Researcher: Which surface does this binder cover? The target is an alpha-L-Rha alpha-1,3-L-rhamnosyltransferase from Anaerostipes, or possibly one domain of it.

Target: MKNSVVIAYYNGKEYIKEQADSILEQLGAEDEVIISVDSDQDGSEKLLRDLAENDKRVQVIKGPGQGVVKNFQNGLIHCTGDVVFLADQDDVWLPEKVRKVTACFEDPSVTVVVHNALISDEELKSLNETTFQWRDSEPGFWKNIKKNSYIGCCMAFRRDLLSRLLPVPDSIWIHDQWIGLLSEQLGRSVFIDDILLLYRRHGGNVTELTHGSVISMMKKRYDMIMEVNRRIRRWKREDAKKK

Starting binder: MKNPRLLRRLVEAAATGVERLGRSSTPEEREAAERAIQELIAKIPGLTYEELIDEVLAVIRRRLQ

Folding the sequences together gives this model.
Amino acid sequence: MKNSVVIAYYNGKEYIKEQADSILEQLGAEDEVIISVDSDQDGSEKLLRDLAENDKRVQVIKGPGQGVVKNFQNGLIHCTGDVVFLADQDDVWLPEKVRKVTACFEDPSVTVVVHNALISDEELKSLNETTFQWRDSEPGFWKNIKKNSYIGCCMAFRRDLLSRLLPVPDSIWIHDQWIGLLSEQLGRSVFIDDILLLYRRHGGNVTELTHGSVISMMKKRYDMIMEVNRRIRRWKREDAKKK
Amino acid sequence: MKNPRLLRRLVEAAATGVERLGRSSTPEEREAAERAIQELIAKIPGLTYEELIDEVLAVIRRRLQ
């Protein structure tokens, strides 16, 4: 089973070496890391080039400069593995991640896997919370529309789904929720409680609710529901043509 | 659940507003819809955002069936 890791990169000089090292030490000789670069204006161009020159499994490609969704999509279309891991530039993979996640895919009905992570500060000091606690993590379309637990840096899915998943519609604000919701419609979504990543949190608390934002929050959910339904209807039409 | 009639009116109005804004919206239309919803929320003391999101999603889900 070949693994592809896609990193969406944007001015991550401070973190990318540690992250890449934690990934590469777990990968086999035939596995690959694809770094899609939206910006290296922080002086990281040489660092990124050196990563690719020092390890043949690493490929650095130019991103479209159009935000995180399109940057991940750019990396995804270059993947050749059987299983695809999404990765951010600024986390740390724990030693058992690849092994435990890939074991789930020995069941051919499994389309997507999500694992737990420890939430940490910028120095990787524990904040005594996990991503499963933070998001009440479990599969389920309406559960994840309400409170998304498909966190990209904690998930992997089968590459052969990409023809079903891409392109991500322009109205969709985030890629990981999109991929997770569609992948669970195509097979089994498996959530494992293993803490397999140190999730680096920057600048303090993330505020999900602000004054006067109810419509904005519901619109993101509505657009997701409608675009997922539209994509599923497209699949049904395409599948009917093959019969 | 306090004042169930007003809550249902709020929830139906929110679902309808979101559906209309999902088709086409300007920043001004979005802000006006937000103001209208906040006025209704103010009439239901103790309503949480989680409760409102649950109810609005239930309406949207029902309308899609």
């Amino acid at each position: 089973m070949k693994n592809s890791v896609v990193i969406a990169y944007y001015n991550g000089k401070e973190y990318i070496k540690e992250q890449a090292d934690s990934i590469l030490e777990q990968l086999g000789a035939e596995d690959e890391v694809i770094i899609s670069v939206d910006s290296d204006q922080d002086g990281s161009e040489k660092l990124l080039r050196d990563l690719a020159e020092n390890d043949k499994r690493v490929q650095v490609i130019k991103g479209p400069g159009q935000g995180v969704v399109k940057n991940f999509q750019n990396g995804l279309i270059h993947c050749t593995g059987d299983v695809v891991f999404l990765a951010d530039q600024d986390d740390v993979w724990l030693p058992e991640k690849v092994r435990k996640v890939t074991a789930c895919f020995e069941d051919p009905s499994v389309t997507v896997v999500v694992h737990n992570a420890l939430i940490s500060d910028e120095e990787l000091k524990s904040l005594n919370e996990t991503t499963f606690q933070w998001r009440d993590s479990e599969p389920g379309f309406w559960k994840n529309i309400k409170k998304n637990s498909y966190i990209g840096c904690c998930m992997a899915f089968r590459r052969d789904l990409l023809s079903r998943l891409l392109p991500v519609p322009d109205s969709i604000w985030i890629h990981d929720q999109w991929i997770g919701l569609l992948s669970e419609q195509l097979g089994r979504s498996v959530f494992i409680d293993d803490i397999l990543l140190l999730y680096r949190r920057h600048g303090g608390n993330v505020t999900e609710l602000t004054h006067g934002s109810v419509i904005s929050m519901m619109k993101k959910r509505y657009d997701m529901i409608m675009e997922v339904n539209r994509r599923i209807r497209r699949w049904k039409r395409e599948d009917a043509k093959k019969k | 659940m306090k004042n169930p009639r007003l809550l249902r009116r709020l929830v139906e109005a929110a679902a309808t507003g979101v559906e209309r804004l999902g088709r086409s919206s300007t920043p001004e239309e979005r802000e006006a819809a937000e103001r209208a919803i906040q006025e209704l929320i103010a009439k239901i003391p103790g309503l949480t955002y989680e409760e409102l999101i649950d109810e609005v999603l239930a309406v949207i889900r029902r309308r899609l069936q």

Modeller: A largely helical patch, spanning W142 to K146 and L209 to M226. The binder has 65 residues, so higher numbers always belong to the target. Its first helix meets M218 and Y222, its second sits by V214 and I215, and its third runs from L209 past K146 to W142. All structures and outcomes here are computed, with no experiment behind them.

Researcher: Is a mutant with I60A and R61E predicted to keep binding intact?

Modeller: No, predicted binding is severely impaired. I60 rests against Y222 and R61 against W142, but the mutant has no reliable placement on the target. Shrinking one side chain and reversing the other's charge may remove support from both aromatic rings.

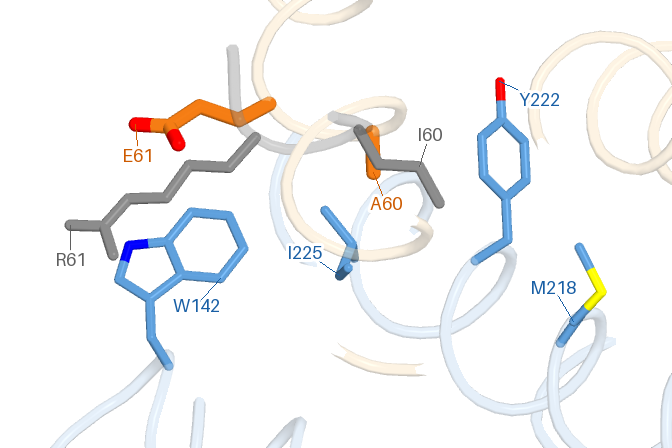
I60A and R61E near W142 and Y222, with old side chains gray, new ones orange and target residues blue. Throughout, dashed lines are the polar contacts of just the one model drawn; the description keeps to bonds found in a majority of the models.

Researcher: With L57W and R61Y, is predicted binding stronger or weaker?

Modeller: Much weaker. Y61 still meets W142, but W57 trades leucine's contacts with K146 and M218 for W142 and I225. The binder shifts, and E34 loses its backbone hydrogen bond to V214. The larger rings may be hard to accommodate.

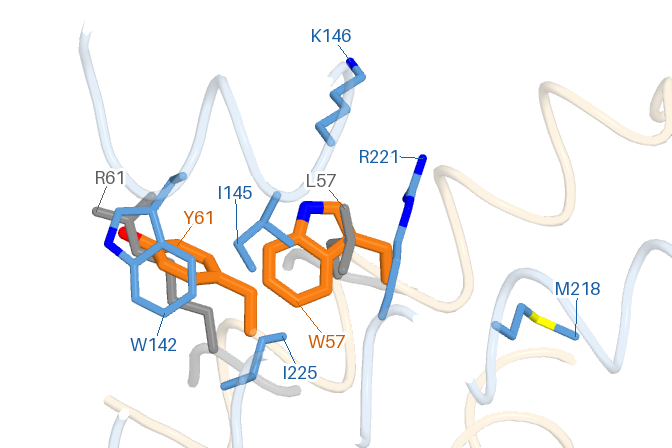
L57W and R61Y beside W142, I145, K146 and R221.

Researcher: Are Y49F and L64R neutral in the prediction?

Modeller: No, they're detrimental. F49 keeps tyrosine's contacts with L209 and V214 and adds M217. R64 stays against M226 and reaches I225, but brings positive charge near R233. Repulsion is a plausible cost, though E34 also loses its hold on V214.

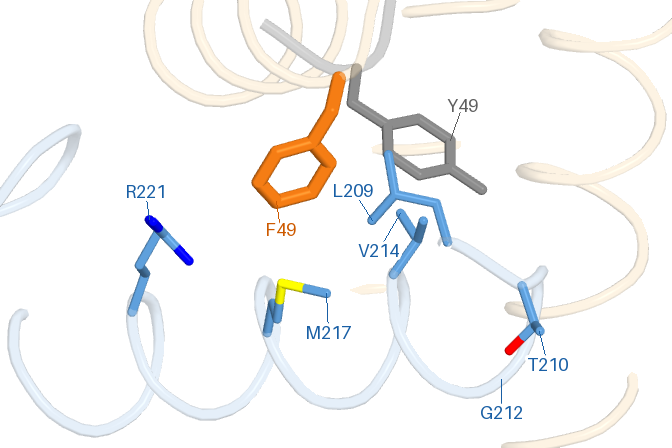
Y49F beside L209, V214 and M217.

Researcher: Is the mutant with L21T and L64V expected to bind better, worse or the same?

Modeller: About the same. T21 settles against K219, which leucine only grazes, while the shorter V64 mostly withdraws from M226. Either these contacts matter little or the effects cancel. The starting sequence remains the working design.

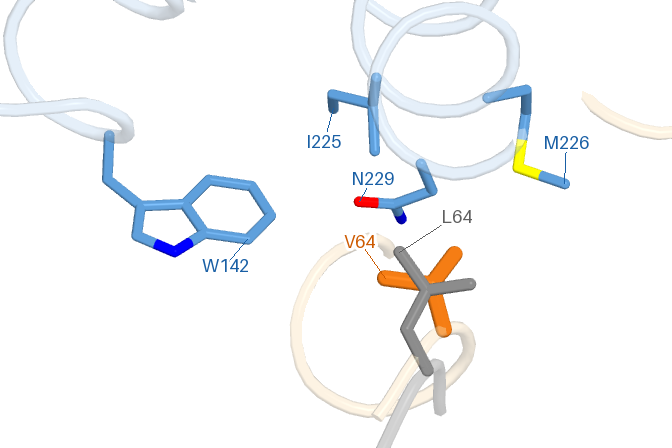
L64V near W142, I225 and M226.

Researcher: Do S25G and R30Q leave predicted binding intact?

Modeller: Yes, essentially untouched. Loop residue S25 brushes K219, and glycine gives that up. Q30 brushes it instead, where arginine has no lasting contact. Both positions look peripheral, and neither change is kept.

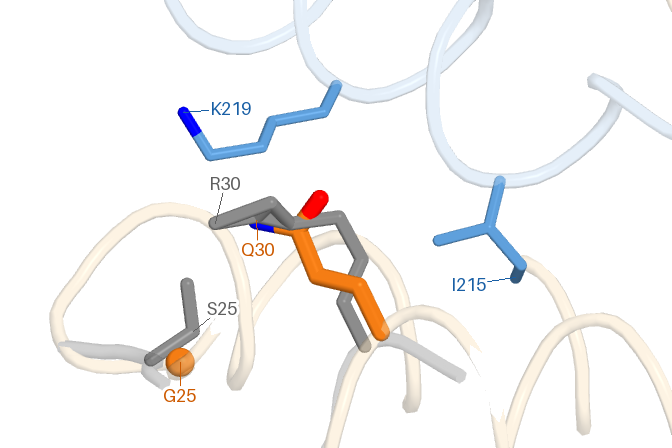
S25G and R30Q near I215 and K219.

Researcher: Stronger or weaker predicted binding for I41W with Y49W?

Modeller: Stronger. W41 presses against V214, which isoleucine hardly reaches, and W49 keeps V214 while exchanging L209 for M217. Broad rings may cover this hydrophobic spot more fully, though neither can be credited alone. Both enter the working design.

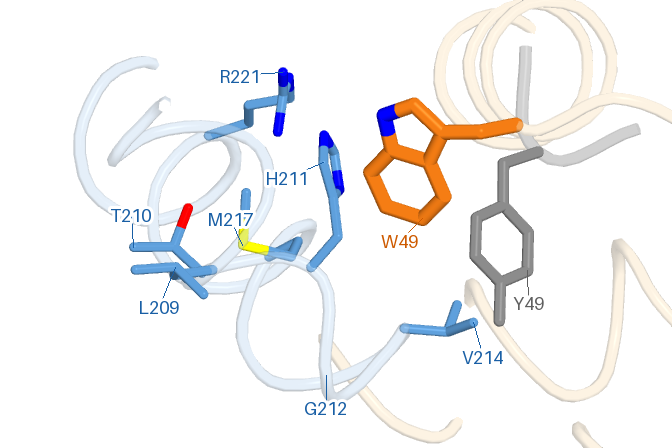
Y49W beside L209, V214 and M217.

Researcher: Is the pair W49Q and R61W predicted to be neutral?

Modeller: No, it's detrimental. Q49 retains M217 but loses V214. W61 adds F141 and I225 to the existing W142 contact, so a wider reach is no guarantee. Replacing the ring at 49 with a polar amide may be the cost.

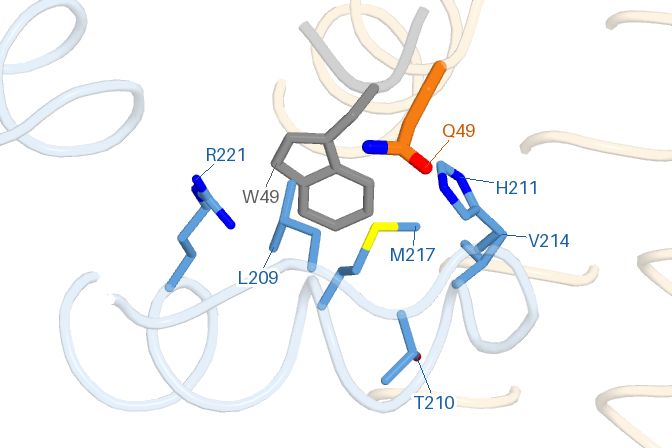
W49Q near V214 and M217.

Researcher: How does predicted binding with I53F and I60E compare with the working design?

Modeller: It's worse. F53 leaves M218, keeps K146 and reaches I145, R221 and Y222, while W49 slips off V214. E60 still meets Y222, but puts charge where a hydrocarbon side chain lay. Either the rearrangement or that charge could be responsible.

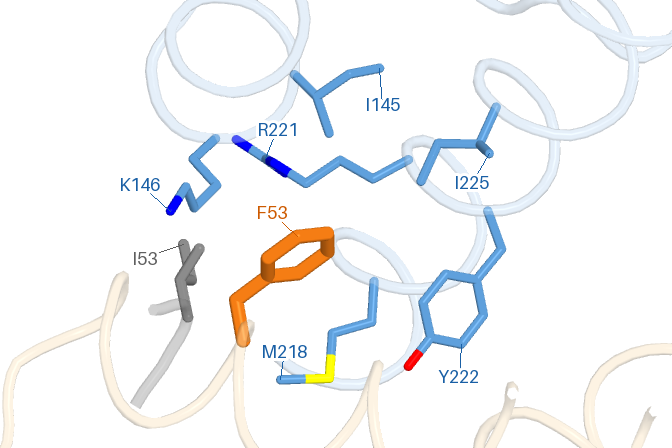
I53F among I145, K146, M218, R221 and Y222.

Researcher: Does predicted binding survive E19L with L57E?

Modeller: No, it suffers badly, and no dependable arrangement emerges. In the working design, E19 lies against Y222 and L57 against I145, K146 and M218. Burying a carboxylate beside those hydrophobic residues is probably costly, but losing E19 may matter too.

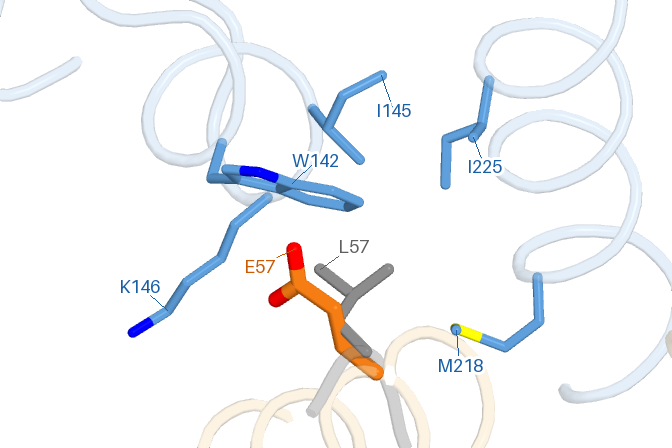
L57E near I145, K146 and M218.

Researcher: Should we expect stronger or weaker binding from V18D and I60H?

Modeller: Weaker. D18 keeps valine's contacts with M218 and Y222 but loses I215, and H60 stays against Y222. Both put polar groups on a greasy surface, which likely means shedding water for little return.

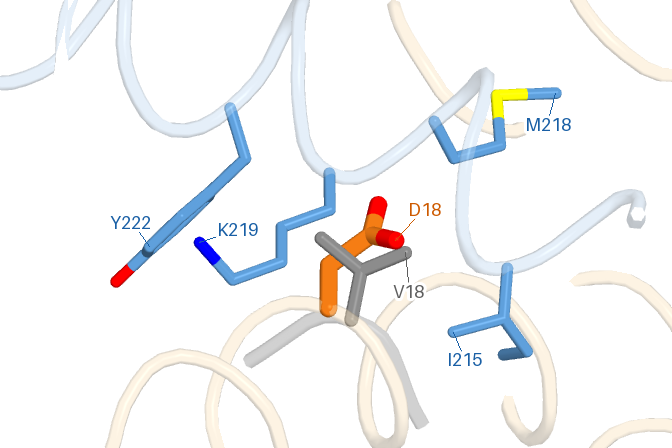
V18D beside I215, M218 and Y222.

Researcher: Are A33S and E50H neutral for modelled binding?

Modeller: No, detrimental. Residue 33 only skims I215 as either alanine or serine. E50, however, forms a salt bridge with K147, and histidine makes no lasting contact. The lost charge pair is the likelier cause, although serine also favors helices less than alanine.

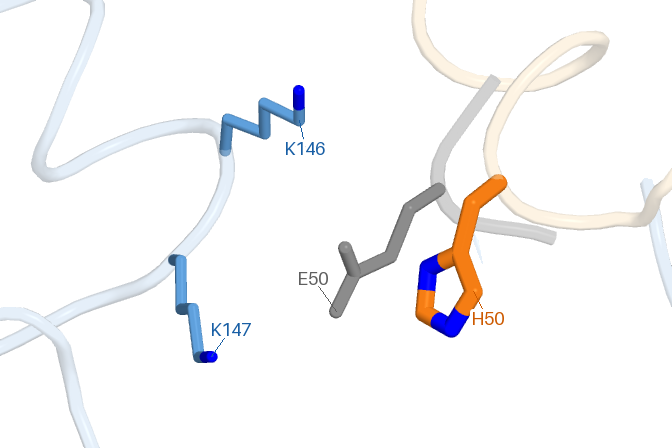
E50H near K146 and K147.

Researcher: Is the E34R and W41I mutant predicted to be better, worse or the same?

Modeller: Better. E34 hydrogen-bonds to S213 and the backbone of V214 and I215, whereas R34 lies along I215 and bonds to S216. The restored I41 leaves V214 for H211 and I215, and I53 gains V214, M217 and R221. The pair may let the helices seat more comfortably. Both changes carry forward, alongside W49.

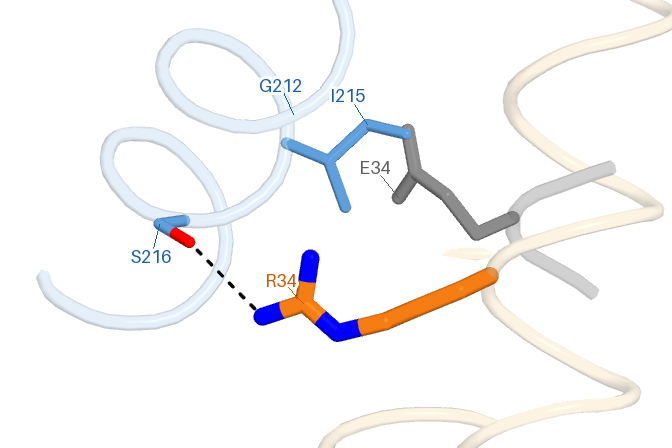
E34R near I215 and S216, with the old binder laid onto the new pose.

Researcher: Do E19D and I53E leave binding intact in the prediction?

Modeller: No, they greatly impair it, leaving no credible bound position. I53 nestles among V214, M217, M218 and R221, a mostly hydrophobic setting that probably suits glutamate poorly. D19 keeps its charge but has less reach toward Y222, so it could share the blame.

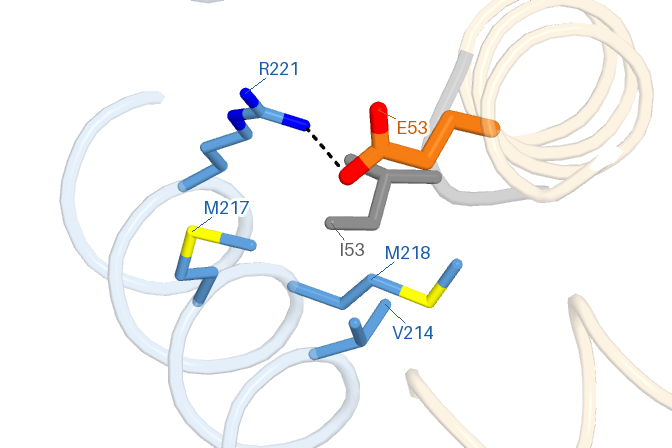
I53E among V214, M217, M218 and R221.

Researcher: With R34Q and D54N, is modelled binding stronger or weaker?

Modeller: Far weaker. Q34 keeps I215 but loses the hydrogen bond to S216, and uncharged N54 cannot preserve aspartate's salt bridge to K146. I41 also comes away from H211 and I215. Those polar links may help hold the hydrophobic contacts in place.

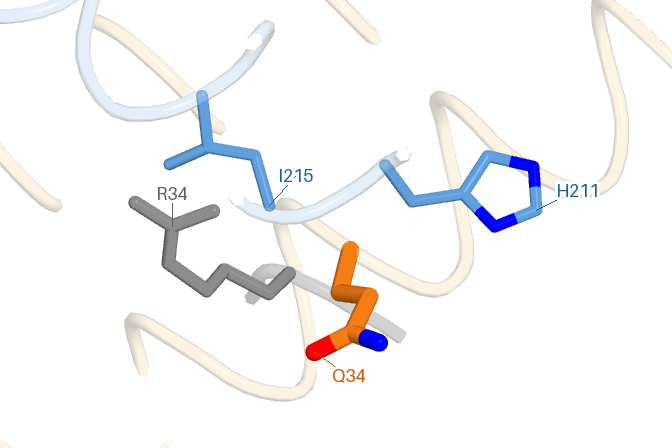
R34Q near H211 and I215, with the old binder laid onto the new pose.

Researcher: Is Q38E with L57I expected to be neutral?

Modeller: No, it's beneficial. E38 meets H211 as glutamine does, while I57 exchanges I145 and K146 for R221. R34 even loses its bond to S216, so the contacts don't readily explain the gain. Both changes join the working design.

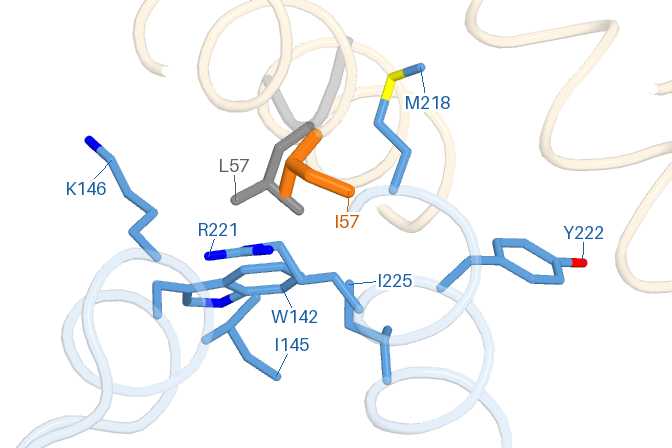
L57I near I145, K146 and R221.

Researcher: Better, worse or the same predicted binding for L7K and E38D?

Modeller: About the same. Residue 7 stays clear of the target either way. D38 keeps the H211 contact and adds a hydrogen bond to it, and R34 regains S216. Extra hydrogen bonds need not help, perhaps because water offers similar ones. Neither change is kept.

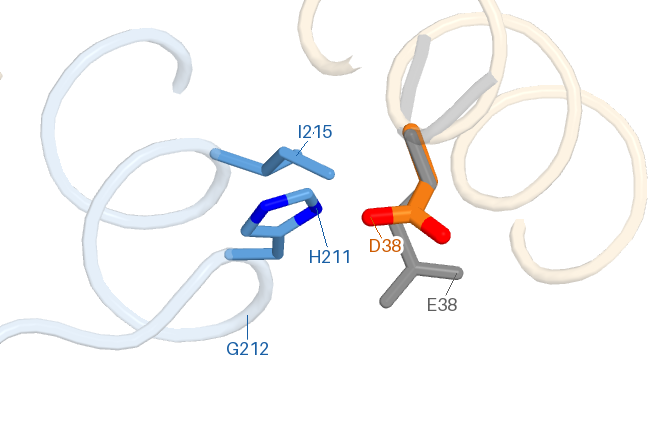
E38D beside H211 and I215.

Researcher: Is binding expected to stay intact with E19V and L21Q?

Modeller: No, it's heavily impaired. V19 loses Y222, and Q21 only grazes K219, where leucine now rests. The binder shifts, taking V18 off Y222 and I41 off H211 and I215. Every mutant replacing E19 fares much worse, which suggests it matters, though each carries another change.

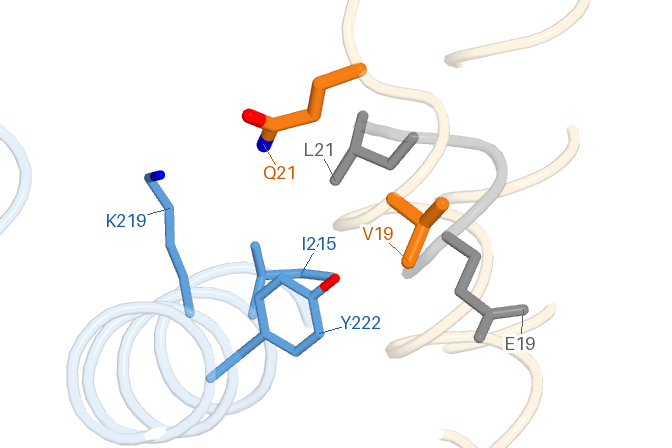
E19V and L21Q near I215, K219 and Y222, with the old binder laid onto the new pose.

Researcher: Which design comes out best overall?

Modeller: The one carrying E34R, Q38E, Y49W and L57I, with residue 41 back to isoleucine. It is predicted to bind far better than the start, and its modelled interface is confident.

Final binder: MKNPRLLRRLVEAAATGVERLGRSSTPEEREAARRAIEELIAKIPGLTWEELIDEVIAVIRRRLQ

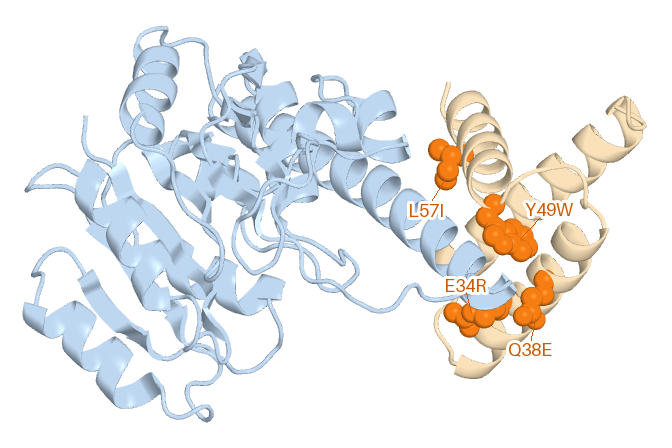
The whole final complex, with the target pale blue, the binder pale orange and side chains differing from the start as orange spheres.

Researcher: What does this target want from a binder?

Modeller: The predictions favor hydrophobic cover along the target helix from V214 to Y222. That means tryptophan at 49 against L209, H211 and V214, with medium aliphatic side chains elsewhere: I37 and I41 by I215, V18 and V56 on M218, I53 between V214 and R221, I57 against R221, and I60 on Y222.

Around that core, they favor glutamate at 19 beside Y222, arginine at 34 along I215 and at 61 against W142, and an acid at 38 by H211. Acids at 50 and 54, near K147 and K146, also look worth keeping. Positions 7, 25 and 30 appear tolerant.

They disfavor charged or polar replacements at 18, 49, 53, 57 and 60, large rings at 53, 57 and 61, and positive charge at 64 near R233. Because the changes come in pairs, each single-position preference remains an inference.